Mutating an antibody Fv against a Pam3 gp18 domain protein

The target was an Enterobacteriaceae protein containing a cyanophage baseplate Pam3 plug gp18 domain. Its binding site combined a largely hydrophobic stretch of strands, an arginine and neighbouring loops.

Target sequence: MQPAYYEINVIPSIADQEFTSSLNGVVLNMRLFFATTTKLWWLEISDADMTVTLSQICLRPGVWHKLSGKMPGYTGAGAVGVARLRPNEPFGDVNAFAGGFGLFFYDEVESE

Starting Fv: VH: QVQLVQSGAEVKKPGASVKVSCKASGYDFIWNYMNWVRQAPGQGLEWMGEIIVYTDAAYYDEKFQGRVTMTRDTSISTAYMELSRLRSDDTAVYYCAREKLLDGKQLDYWGQGTTVTVSS VL: DIQMTQSPSFLSASVGDRVTITCRASQSIDDDLAWYQQKPEKAPKRLIYKADNLESGVPSRFSGSGSGTEFTLTISSLQPEDFATYYCQQGYDDDVTFGQGTKLEIK

The predicted pose of the binder on its target:
């Protein structure tokens, strides 16, 4: 395990994208999407070997979500969250990840 | 353990500049924010601004816009605050304070403070 | 800017008393409120974060409550080491704002 933050590289200004990411050796499917009606960003996490959604997270800057309590069968340390990268940027915007914000994994080996 | 160690006291004349340093240890300096807060003698706490250490972007309270510059050097885990065109009412203790990347604007660890005295 | 108003500004109480300090925000800040203790010539120390979460190592006699615009810090049984100035701080918007402080003296 790495005692560090990892930025998840996403395609900026795309309202709906799917990708894979590895956390603590576990490969996960992720869908990052912007709900235009509510102006909320969501992260859906699925097991790479299954098509069943394991967790749906409403993203808010400055709030991180521990994965151990949100994903059945996941026993690793780790959390996901959004952090500010520039001041005075709106998050409720399809362009949020075009430099104003970043999506991060945090490795909890360092914290707990 | 998290530690923030600030540079020593400064005495300045009106019109000069001061640069205070804040050396961080015990945590991942890059993946956090550094805030600067000052306190005039007998007065309350006054937030000056923050720097996003990861991106080197800074955001200043309107009161200090144009006089303050916040920077950092990640190779030595050090943040800096420079205040220019000093006035007597800038006499204060200046603190650096850590804000965690994913926890919002909550200041969990503070430096010991740096006294800056501005007198003619 | 969001204005933070503390009351009282000054409080004198005896050891063993229950003390309550109030902080009012000029607009809703949800639960984005912290409480700090500052002793003379020392840096502030965070006691409470997100309105009601006790910082590790802080005595259980300290508690926080509230949301929206009204928040309280309570010391259930005042100890001699609790004399200090207490500040609330909002972290809801792009600026950070502190209350003006409450000086607590022990008699």
């Amino acid at each position: 395990m790495q005692p560090a933050y990892y930025e998840i590289n996403v395609i900026p200004s795309i309202a709906d994208q799917e990708f894979t990411s590895s956390l603590n050796g576990v490969v996960l499917n992720m869908r990052l999407f912007f709900a235009t009606t509510t102006k909320l960003w969501w992260l859906e996490i699925s097991d790479a070997d299954m098509t069943v959604t394991l967790s749906q997270i409403c993203l808010r800057p400055g709030v991180w979500h521990k994965l151990s309590g949100k994903m059945p069968g996941y026993t690793g340390a780790g959390a996901v969250g959004v952090a500010r990268l520039r001041p005075n940027e709106p998050f409720g915007d399809v362009n949020a990840f075009a430099g104003g914000f970043g999506l991060f994994f945090y490795d909890e080996v360092e914290s707990e | 353990q998290v530690q923030l160690v600030q540079s020593g006291a400064e005495v300045k004349k009106p019109g000069a500049s001061v640069k205070v340093s804040c050396k961080a240890s015990g945590y991942d300096f890059i993946w956090n924010y550094m805030n600067w807060v000052r306190q005039a003698p007998g007065q309350g706490l006054e937030w000056m601004g923050e720097i996003i250490v990861y991106t080197d972007a800074a955001y200043y309270d309107e009161k200090f816009q144009g006089r303050v510059t916040m920077t950092r050097d990640t190779s030595i885990s050090t943040a800096y605050m420079e205040l220019s065109r000093l006035r007597s009412d800038d006499t204060a203790v200046y603190y650096c304070a850590r804000e965690k990347l994913l926890d919002g604007k909550q200041l969990d660890y503070w430096g010991q403070g740096t006294t800056v005295t501005v007198s003619s | 800017d969001i204005q933070m108003t503390q009351s009282p500004s000054f409080l004198s109480a005896s050891v063993g008393d229950r003390v309550t300090i109030t902080c009012r925000a000029s607009q809703s800040i949800d639960d984005d409120l912290a409480w700090y203790q500052q002793k003379p010539e020392k840096a502030p120390k965070r006691l409470i974060y997100k309105a009601d979460n006790l910082e590790s190592g802080v005595p259980s006699r300290f508690s926080g409550s509230g949301s929206g615009t009204e928040f309280t810090l309570t010391i259930s049984s005042l100890q001699p080491e609790d004399f200090a100035t207490y500040y609330c701080q909002q972290g809801y918007d792009d600026d950070v704002t502190f209350g003006q402080g409450t000086k607590l003296e022990i008699k």

All structures and binding effects described here were predicted by computation, and none was measured in an experiment. Binder residues are marked HC (heavy chain) or LC (light chain), and numbering is sequential along each chain.

At the start, the HC loops made the interface. HC Glu50 and Glu99 formed salt bridges with target Arg84, CDR-H2 followed the target loop from Leu85 to Asn88, and CDR-H3 reached toward target Trp64. Each mutant was compared with the parent sequence, meaning the best design up to that point.

The bottom line on HC W31Y was improved predicted binding. In CDR-H1, the tyrosine lay against target Tyr5 and Phe104 just as the tryptophan had, while HC Tyr54 gained a contact with target Phe104. The smaller ring may have let these aromatic residues settle together more closely. The mutation was carried forward.

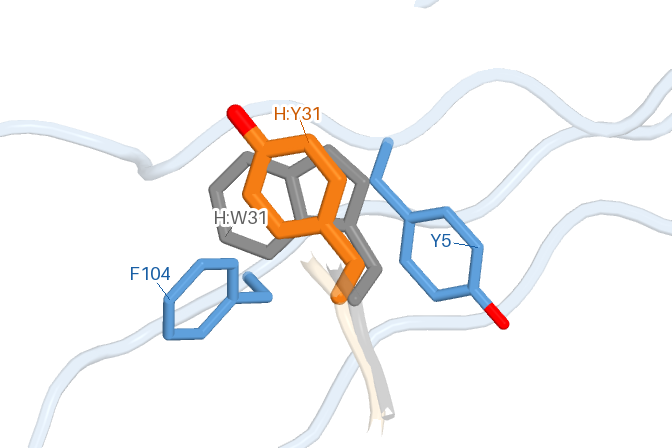
HC W31Y beside target Tyr5 and Phe104, with the old side chain gray, the new one orange and target residues blue. Dashes in these pictures mark polar contacts in a single prediction; the text goes by what most predictions agree on, which may be fewer bonds.

The variant combining HC Y33F/Y59R with LC Y92L was predicted to lose much of its affinity. In the parent sequence, HC Tyr33 hydrogen-bonded to the backbone of target Arg84, HC Tyr59 rested on target Pro87 and Asn88, and LC Tyr92 had no consistent contact. The mutant could not be placed reliably on the target, so its contacts gave no way to divide the blame.

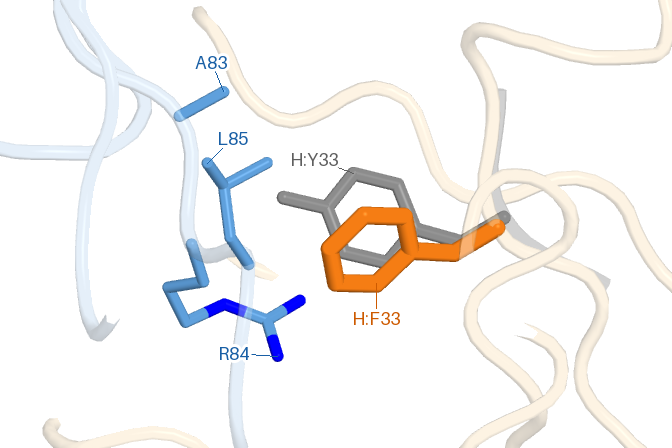
HC Y33F from the combined mutant, overlaid on the earlier pose near target Ala83, Arg84 and Leu85.

The predicted effect of HC Y33F alone on affinity was strongly detrimental. No dependable binding geometry emerged here either. Phenylalanine keeps the CDR-H1 ring that lay against target Arg84 but lacks the hydroxyl, which suggests that the hydrogen bond to the target backbone was an important anchor.

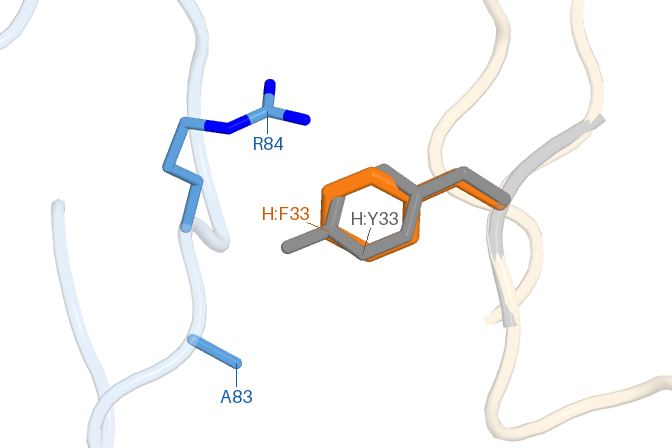
HC Y33F overlaid on the earlier pose, with target Ala83 and Arg84.

For HC T55M, the upshot was far poorer predicted binding. The threonine, in CDR-H2, had both touched target Leu85 and hydrogen-bonded to its backbone. Methionine is longer and has no hydroxyl, so it probably could not fill that double role, although the modelled complex was too uncertain to show this.

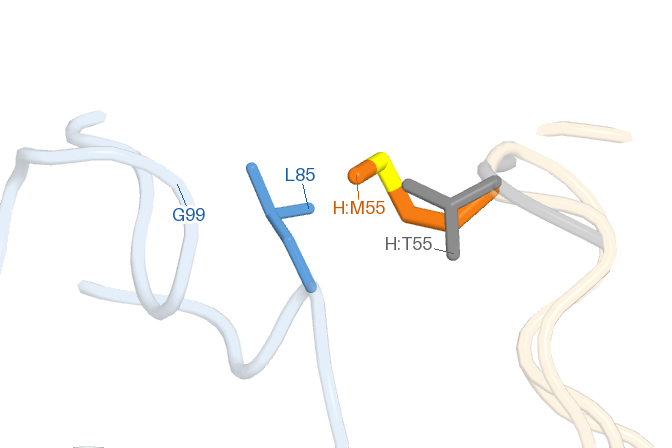
HC T55M superimposed on the earlier pose, with target Leu85 and Gly99.

The HC L101F variant gained predicted affinity. Leucine at this CDR-H3 position had contacted target Tyr5, Ala83 and Phe104, and phenylalanine kept those partners while also reaching target Leu85. A broader, flat side chain seemed to cover this hydrophobic patch more fully. This mutant became the parent sequence.

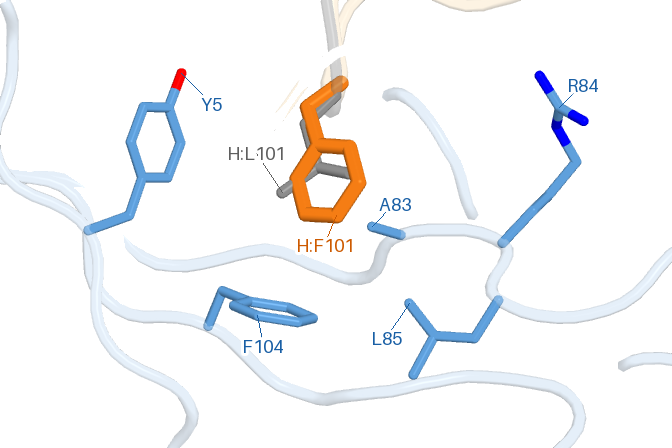
HC L101F among target Tyr5, Ala83, Arg84, Leu85 and Phe104.

The computed effect of HC Y33I/F101L with LC K50H on affinity was severely detrimental. HC Ile33 lost the backbone hydrogen bond and only grazed target Arg84, and HC Lys105 no longer lay against that arginine. HC Leu101 kept target Ala83 and Phe104 but gave up Tyr5 and Leu85, while LC His50, like the lysine, hardly reached target Gly62. New salt bridges from LC Asp31 and Asp32 to target Arg60 apparently could not make up for these losses.

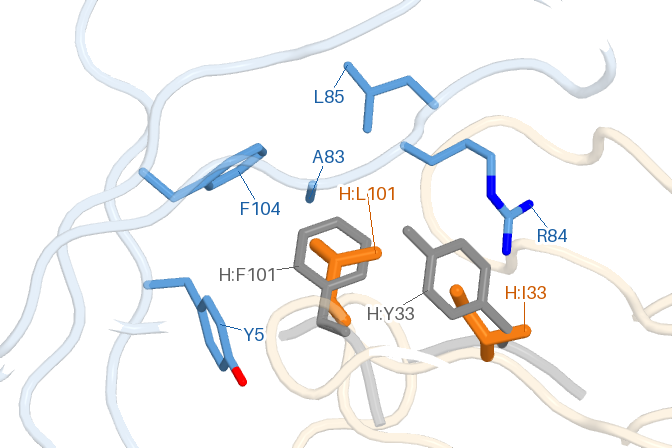
HC Y33I/F101L with target Tyr5, Ala83, Arg84, Leu85 and Phe104.

The bottom line on HC D103G was essentially unchanged predicted binding. This CDR-H3 aspartate had only brushed target Gly62, whereas the glycine made a backbone-to-backbone hydrogen bond with it. Glycine's extra flexibility may have offset the new bond. The parent sequence was retained.

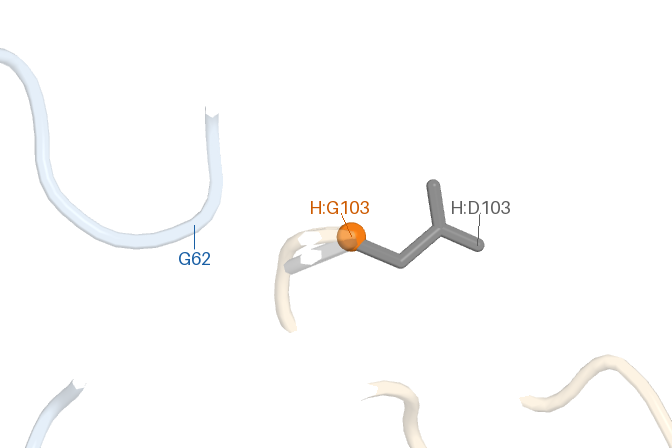
HC D103G next to target Gly62.

The HC E50D/Y59F/F101R variant lost a great deal of predicted affinity, and its position on the target was unclear. The mutations shortened an acid that had paired with target Arg84, removed the hydroxyl from the ring on target Pro87 and Asn88, and put a charge where HC Phe101 had covered the hydrophobic patch. Any of these could have contributed.

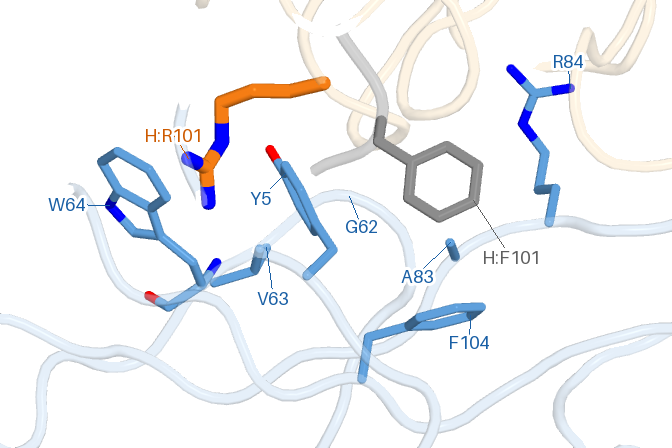
HC F101R overlaid on the earlier pose, with target Tyr5, Gly62, Val63, Trp64, Ala83, Arg84 and Phe104.

The modelled effect of HC D28S/L102F/K105R on affinity was beneficial. In CDR-H3, HC Phe102 kept the leucine's contacts with target Trp64, Gly81 and Val82, left Ala83, and spread onto Gly62 and Val63. Beside it, HC Asp103 gained a main-chain hydrogen bond with target Gly62. HC Arg105 lay against target Arg84 as the lysine had, still bringing like charges together, and HC Ser28 gave up the aspartate's faint contacts near the target's N-terminus. The ring's wider coverage was a plausible explanation, but no mutant isolated it. All three mutations entered the parent sequence.

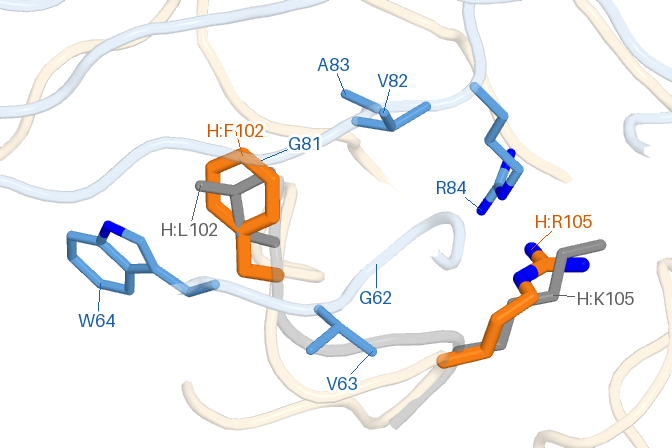
HC L102F/K105R with target Gly62, Val63, Trp64 and Gly81 to Arg84.

For HC A58T/F102I/D103G, the net result was little change in predicted binding. HC Ile102 kept only target Trp64 among the ring's partners, HC Gly103 preserved the backbone bond to target Gly62, and HC Thr58, like the alanine, scarcely met target Pro87. The contacts did not explain why the smaller footprint cost so little. None of these mutations was kept.

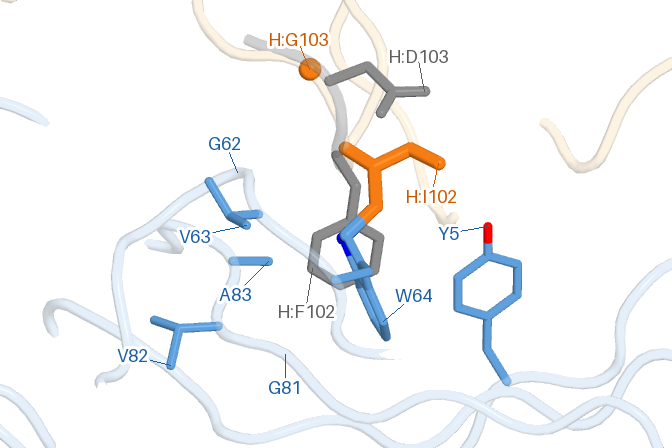
HC F102I/D103G with target Tyr5, Gly62 to Trp64 and Gly81 to Ala83.

The HC D103G variant, made this time from the newer parent sequence, kept its predicted affinity. Aspartate and glycine both bonded to target Gly62 through the main chain, so the side chain appeared dispensable. HC Phe102 also picked up a contact with target Phe104, without evident benefit, and the aspartate stayed.

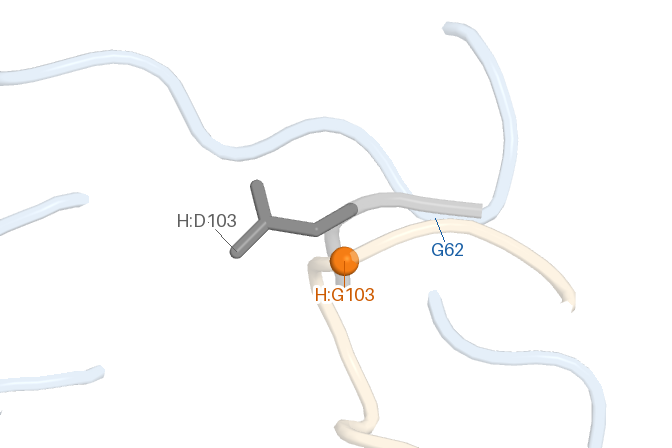
HC D103G beside target Gly62.

The expected effect of LC D94T on affinity was negligible. In CDR-L3, the aspartate had rested against target Asn88 and hydrogen-bonded to its backbone, and threonine also formed a hydrogen bond with that residue. One polar contact seemed to substitute for another. A like-charge approach between LC Lys50 and target Arg60 disappeared as well, with no clear gain. The parent sequence stood.

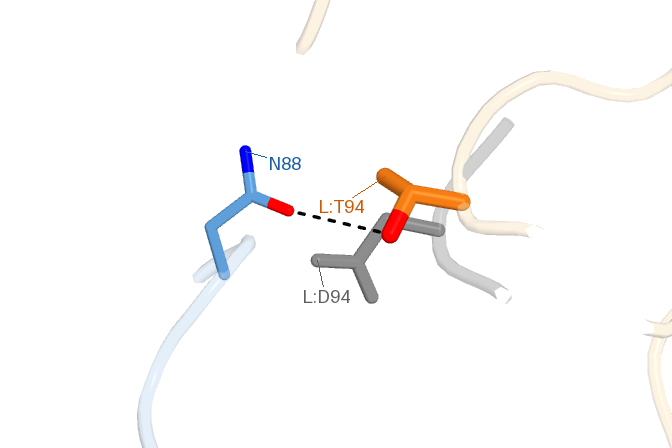
LC D94T next to target Asn88.

The bottom line on HC T55D was poorer predicted binding. Aspartate lost the hydrogen bond to the backbone of target Leu85 and made only glancing contact with that residue. Although close to threonine in size, it has neither a hydroxyl donor nor a methyl group, which probably made it a poor match here.

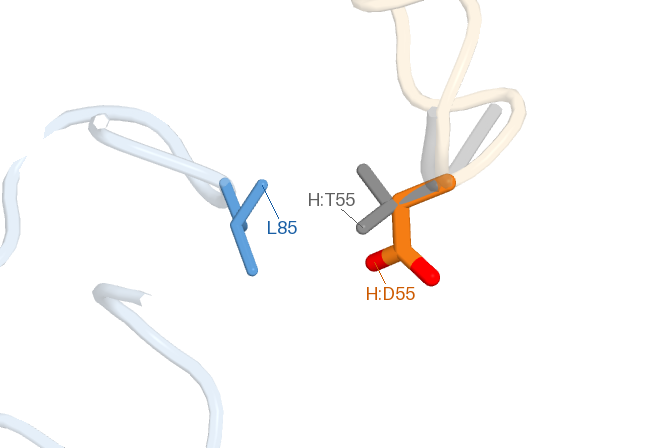
HC T55D beside target Leu85.

The HC A58G variant retained its computed affinity. Both residues sat at the interface edge in CDR-H2, just within reach of target Pro87, so the alanine's methyl group likely contributed little. The mutation was not adopted.

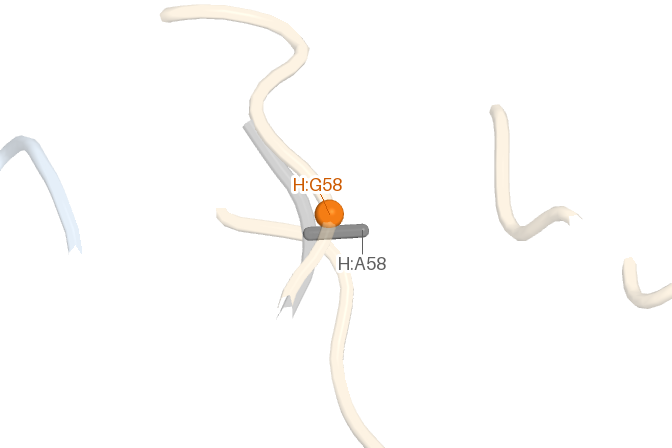
HC A58G, with no target residue near enough to be drawn.

The predicted effect of HC T55L/A58L/Y59Q on affinity was highly detrimental. HC Leu55 still lay against target Leu85 but lacked the hydrogen bond, HC Gln59 kept target Pro87 but lost Asn88, and HC Leu58 remained peripheral. Losing the threonine hydroxyl fitted the other results at HC position 55, though the accompanying mutations may have added to the damage.

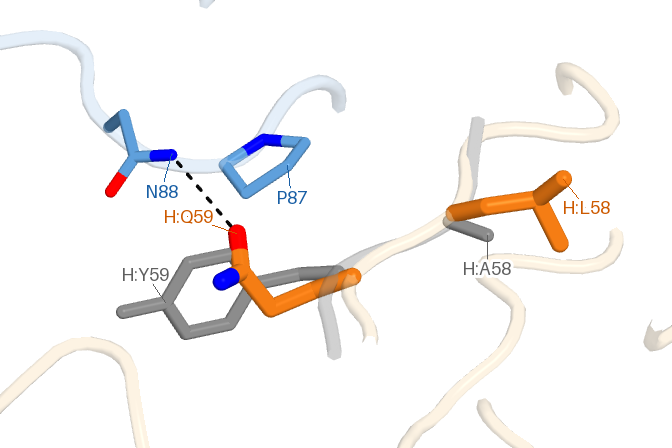
HC A58L/Y59Q with target Pro87 and Asn88.

For HC Y33E, the outcome was much weaker predicted binding, and no trustworthy arrangement of the complex was found. An acid might seem a natural partner for target Arg84, but HC Glu50 and Glu99 already served that role. Glutamate probably crowded negative charges together while sacrificing the tyrosine's ring and hydroxyl.

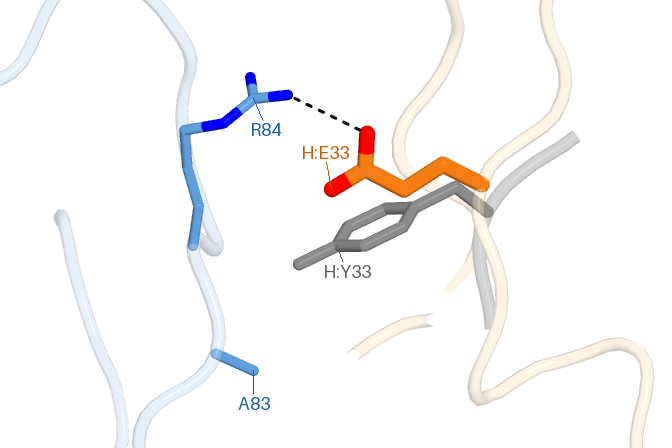
HC Y33E superimposed on the earlier pose, with target Ala83 and Arg84.

The best design overall carried HC D28S/W31Y/L101F/L102F/K105R. It was predicted to bind far better than the starting Fv, with moderate confidence in the modelled interface.

Final Fv: VH: QVQLVQSGAEVKKPGASVKVSCKASGYSFIYNYMNWVRQAPGQGLEWMGEIIVYTDAAYYDEKFQGRVTMTRDTSISTAYMELSRLRSDDTAVYYCAREKFFDGRQLDYWGQGTTVTVSS VL: DIQMTQSPSFLSASVGDRVTITCRASQSIDDDLAWYQQKPEKAPKRLIYKADNLESGVPSRFSGSGSGTEFTLTISSLQPEDFATYYCQQGYDDDVTFGQGTKLEIK

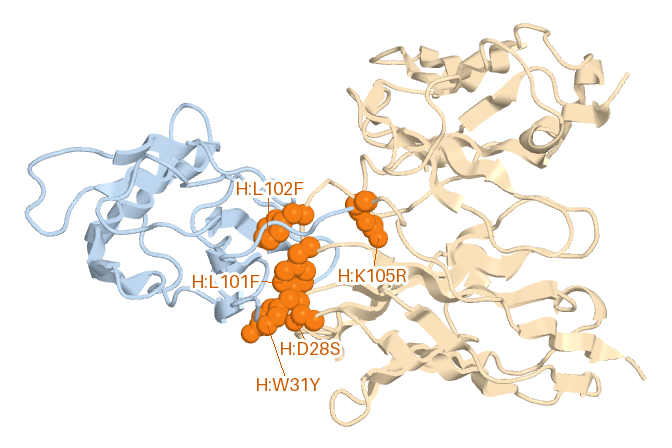
The whole final complex, with the target pale blue, the binder pale orange and side chains that differ from the start as orange spheres.

Taken together, the predictions favored a binder organized around target Arg84, with glutamates at HC 50 and 99 pairing with its charge and tyrosine at HC 33 bonding to its backbone. Along the adjoining target loop, they favored the small, hydroxyl-bearing HC Thr55, flanked by HC Ile52 and Tyr59. Over the hydrophobic patch around target Phe104, they preferred tyrosine to tryptophan at HC 31 and phenylalanine to leucine at HC 101. A hydrophobic side chain at HC 102 covered target Trp64, though a ring was not clearly required.

HC 58, HC 103 and LC 94 tolerated the substitutions tried. The changes to avoid were replacements of HC Tyr33 or Thr55, whose hydroxyls reached the target backbone: every mutant that altered either was predicted to bind less well.